The target was an Orc1-like AAA ATPase domain-containing protein from Actinomycetes.

Target sequence: MLALSDAGPPLLNRQRERTVLDGLLEDVRAGRGRALMLRGEAGVGKSALLRHTLEAAAGMRVVRAAGVESEMELAYAGLHLLVAPLLDGLEGLPGPQRDALGVAFGLRQGNPPDRFMVGLAVLTLLAEAAEERALLCVVDDTQWLDRSSAQVLAFVARRLLAEPVGIVFAAREPGREFQGLAELEVRGLAGPDAHTLLRSVIRFPLDDRIKERILAETNGNPLALLELPRGLSA

Starting minibinder: MSYVDVMREVLSEVLSEDDFDDFDEDDYEYASKILDKFLEENKGLSPEEQFKEFLKEFGRVLSRRGIRRLDRVFR

All structures and binding effects described here were computed, and none was measured.

## Candidate 1

With E57Q, in the binder's third helix, the modelled interface improved. Glutamine kept the glutamate's packing against target P96 and its backbone hydrogen bond with Q97, and it also packed against Q97. A neutral amide may sit more comfortably than a charge beside these uncharged residues. This candidate became the parent.

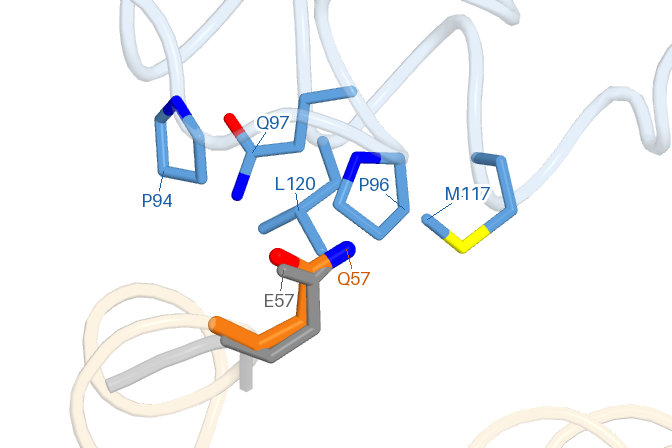
E57Q near target P96 and Q97, with the old side chain in gray, the new one in orange and target residues in blue. Here and below, any dashes link polar atoms that lie close in one sampled model; the text follows the consensus of the predictions, so the two can differ.

## Candidate 2

V14E in the first helix and D19E in the following loop left predicted affinity about the same. Position 14 kept its backbone hydrogen bond with target R159 but stopped packing on F116. E19 exchanged contacts with target Q151 and R176 for salt bridges to R158 and R159, while binder E17 and D18 each lost a bridge to those arginines. The acidic loop seemed mainly to have swapped partners, and the parent was kept.

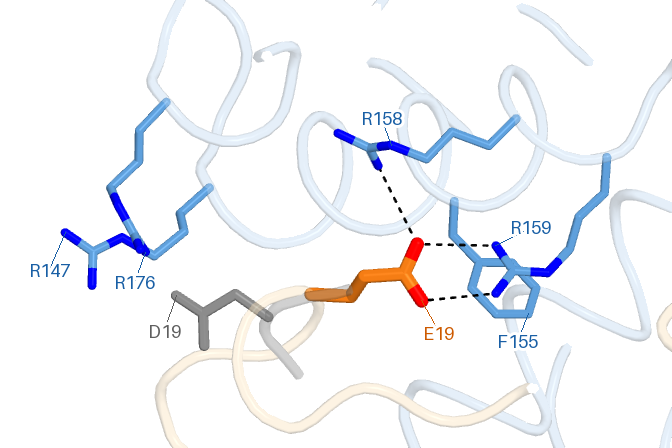
D19E with target R158, R159 and R176.

## Candidate 3

V14Y, E41W and Q57Y together scored far below the parent, and no reliable binding mode emerged. Binder V14 had lain against target F116, Q57 against P96 and Q97, and E41 had only grazed P96. Three large aromatic rings may have crowded the interface, though none could be blamed individually.

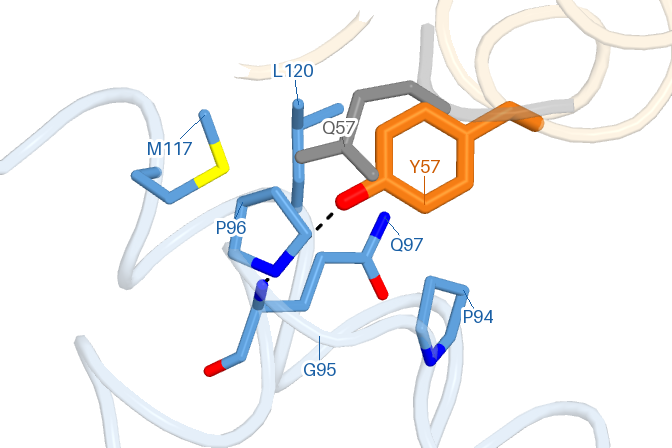
Q57Y with target P94, P96 and Q97.

## Candidate 4

The pair E17D and F58L was predicted to diminish binding sharply. The binder could no longer be placed with confidence. Its loop residue E17 had formed a salt bridge with target R159, and F58, in the third helix, had packed on F116 and L120. Both replacements were smaller, so either might have fallen short of its partners.

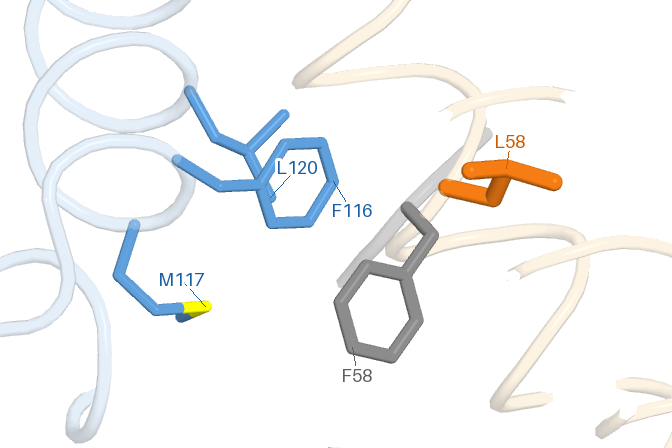
F58L near target F116 and L120, with the variant laid onto the parent's pose.

## Candidate 5

Combining I34L, F58L and V61A gave a much lower predicted affinity, with no dependable pose. In the parent, I34 of the second helix touched target D114 and F116, F58 covered F116 and L120, and V61 met L120, F155 and R159. All three stayed nonpolar, which suggested that size and shape mattered on this surface as well as hydrophobicity.

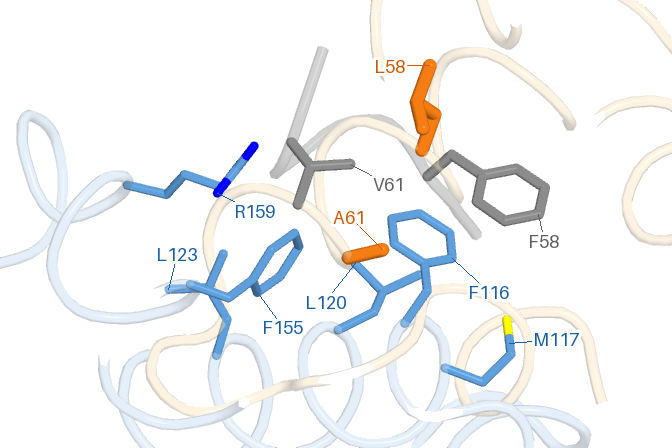
V61A and F58L near target F116, L120 and F155, with the variant laid onto the parent's pose.

## Candidate 6

The modelled interface deteriorated greatly with D19E and R60S, leaving the binder's position uncertain. R60, in the third helix, had lain along target L123, T124 and A127 and formed a salt bridge with E163. Serine has neither the length nor the charge for that. Since D19E had been tolerated in candidate 2, R60S was the likelier cause, although it was not tested alone.

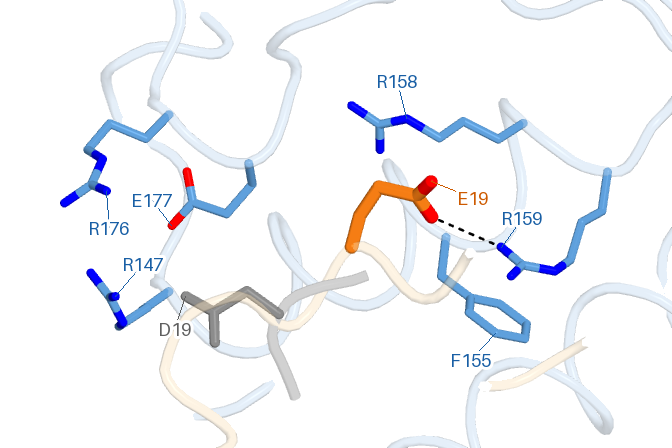
D19E with target R158, R159 and R176.

## Candidate 7

D18N with Q57N scored level with the parent, which stayed in place. Binder N18 still packed on target F155 but gave up the aspartate's salt bridges to R158 and R159. The shorter N57 retained P96 and the backbone hydrogen bond with Q97, losing only its packing on Q97. The charge at position 18 appeared dispensable, perhaps because nearby acidic residues could serve the same arginines.

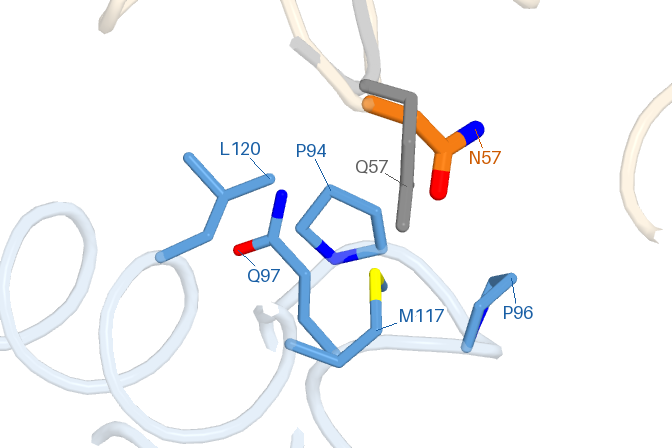
Q57N with target P96 and Q97.

## Candidate 8

R60M alone was expected to make a weaker binder. Methionine preserved the packing on target L123, T124 and A127 but could not form the salt bridge to E163. Binder I34 also lost touch with target D114. The result suggested that the arginine's charged tip added something beyond the packing of its long stem.

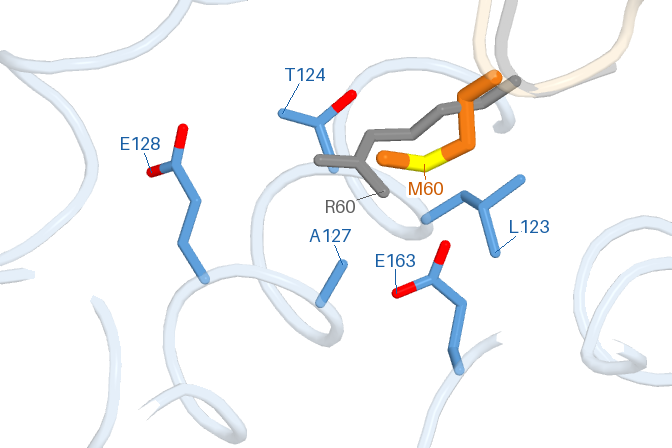
R60M with target L123, T124, A127 and E163.

## Candidate 9

Predicted affinity was far lower for D22A, Q57N and V61L, and no trustworthy complex was obtained. Alanine removed the charge through which binder D22 had paired with target R115 and R147, while leucine added bulk where V61 had fitted against L120, F155 and R159. Q57N had been tolerated in candidate 7, so suspicion fell on the other two.

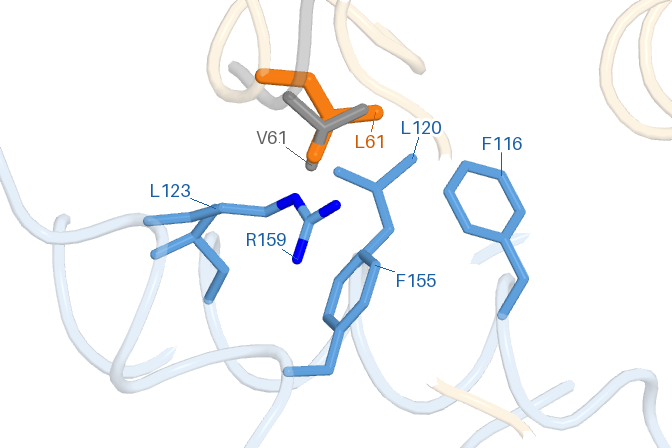
V61L with target L120, F155 and R159.

## Candidate 10

The single mutation V61E scored far below the parent and yielded no credible pose. Valine had packed against target L120, F155 and R159. Despite the nearby arginine, a carboxylate probably paid too much to shed its water in this largely hydrophobic spot.

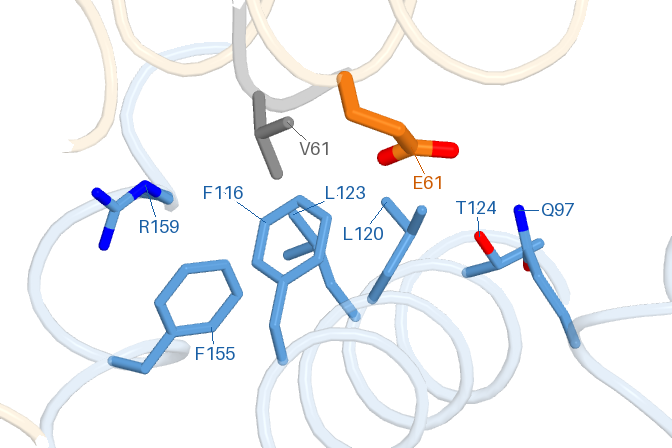
V61E near target L120, F155 and R159, with the variant laid onto the parent's pose.

## Candidate 11

F20Y plus R60S was expected to give a much weaker binder, and its placement was unresolved. The binder's loop residue F20 had nestled against target R115, F116 and F155, where an added hydroxyl might have been hard to accommodate. However, R60S again removed the arginine that reached target E163, so the tyrosine's own effect remained unknown.

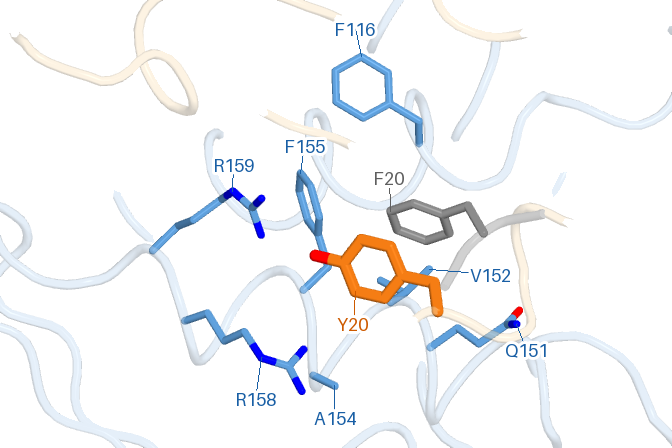
F20Y near target F116, Q151 and F155, with the variant laid onto the parent's pose.

## Candidate 12

L15I, Y30H and K56R were predicted to boost binding substantially. In the binder's loop, I15 packed on target F116 as leucine had. H30, in the second helix, gave up the tyrosine's contact with F116 but added a hydrogen bond to D114. R56, in the third helix, packed on target P94, which lysine had only brushed.

Elsewhere, binder F20 gained a backbone hydrogen bond with target R115, and D22 lost its salt bridge to that residue. A polar partner for D114 and closer packing at P94 were plausible gains, but their shares could not be separated. All three mutations passed into the new parent.

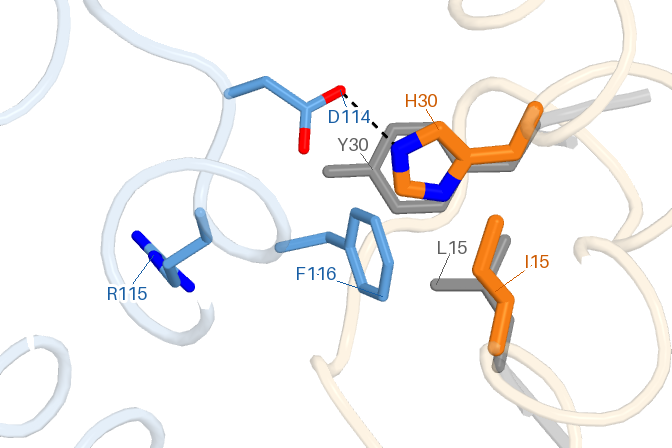
Y30H and L15I with target D114, R115 and F116.

## Candidate 13

With D22Q, I34T and V61S, the modelled interface deteriorated. Binder D22 had no lasting contact in this parent, whereas Q22 packed on target D114 and R115 and hydrogen bonded to the backbone of P113 and R115. But T34 lost the isoleucine's packing on target F116, and S61 only skimmed L120, F155 and R159. Binder D19 also lost its bridge to target R176. Weaker nonpolar packing probably outweighed the new hydrogen bonds.

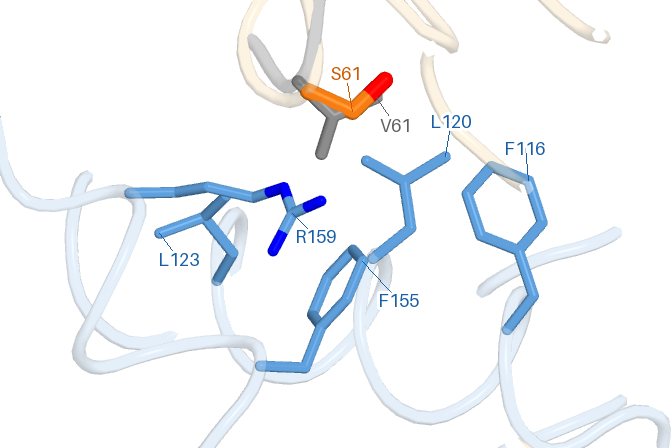
V61S with target L120, F155 and R159.

## Candidate 14

D22Q paired with K33R scored above the parent. In the second helix, R33 formed a salt bridge with target D114, where lysine had made no persistent contact. Q22 only grazed target R115 this time, and binder D19 again lost its bridge to R176. The new charge pair was the likeliest source of the gain, though K33R was not tested alone. Both mutations were carried forward.

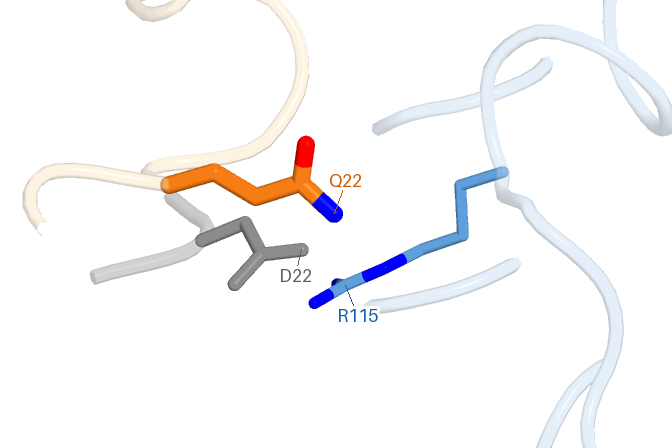
D22Q with target R115.

## Candidate 15

D19L, F58W and R60E lowered predicted affinity steeply, and the binder found no convincing position. Leucine removed the charge that by then linked binder D19 to target R158 and R159. Tryptophan enlarged the ring facing target F116 and L120, and E60 put an acid where arginine had paired with target E163. Any of these could have contributed.

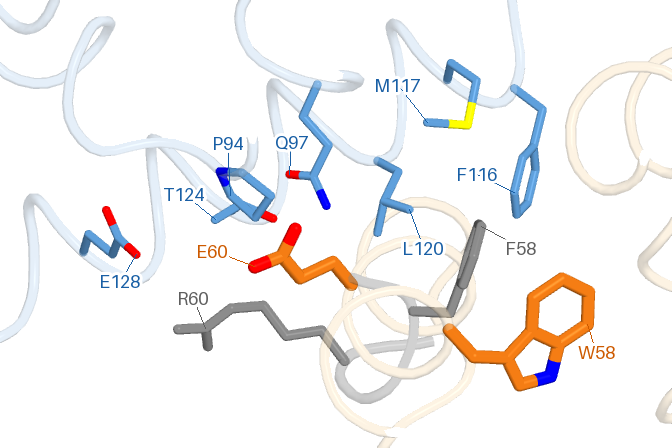
R60E and F58W near target F116, L120 and T124, with the variant laid onto the parent's pose.

## Candidate 16

L11M, R33I and I34M were predicted to diminish binding greatly. Both methionines still packed on target F116, and binder F58 gained a contact with M117, but I33 lost the salt bridge to target D114 and made no stable contact in its place. That loss and the more flexible side chains may both have hurt, although the contacts did not fully explain so large a drop.

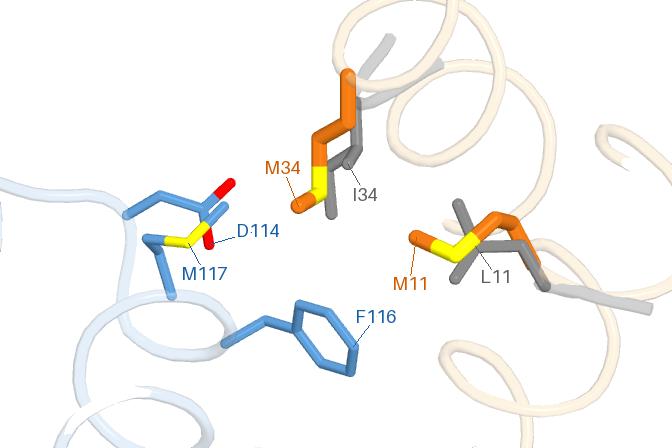
I34M and L11M with target D114, F116 and M117.

## The best design and what the predictions favor

Candidate 14 was the best overall, carrying L15I, D22Q, Y30H, K33R, K56R and E57Q. It scored far above the starting design, with a confidently modelled interface.

Final sequence: MSYVDVMREVLSEVISEDDFDQFDEDDYEHASRILDKFLEENKGLSPEEQFKEFLRQFGRVLSRRGIRRLDRVFR

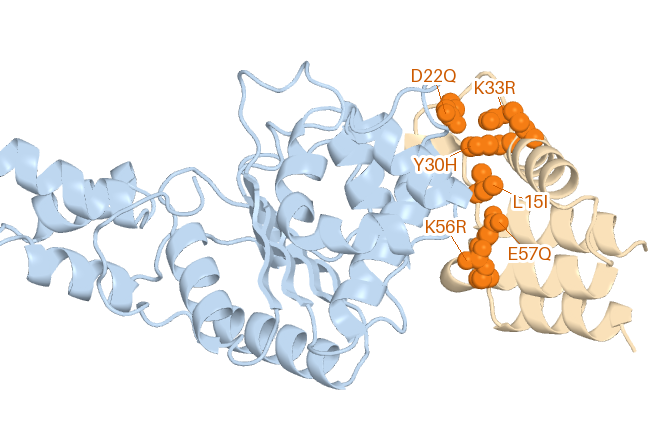
The final complex, with the target in pale blue, the binder in pale orange and side chains that differ from the start as orange spheres.

The predictions favored a closely fitted nonpolar center. Binder L11, I15, F20, I34 and F58 surrounded target F116, with F20 also reaching F155, and F58 and V61 covering L120.

Around that center, they favored polar partners matched to the target. Binder H30 and R33 offered a hydrogen bond and a positive charge to target D114, while the long, basic R60 reached E163. An acidic binder loop faced the target's arginines, with D19 meeting R158 and R159 and D21 meeting R147, though individual pairings could shift at little cost. Beside target P94 to Q97, the preferred design had arginine at 56 and a neutral amide at 57.

The clearest things to avoid were an acid at binder position 61 and loss of the positive charge at 60, each tested alone. Resizing F58 or V61, replacing I34 and adding several bulky aromatics at once also scored poorly, but only in combinations that left individual effects uncertain.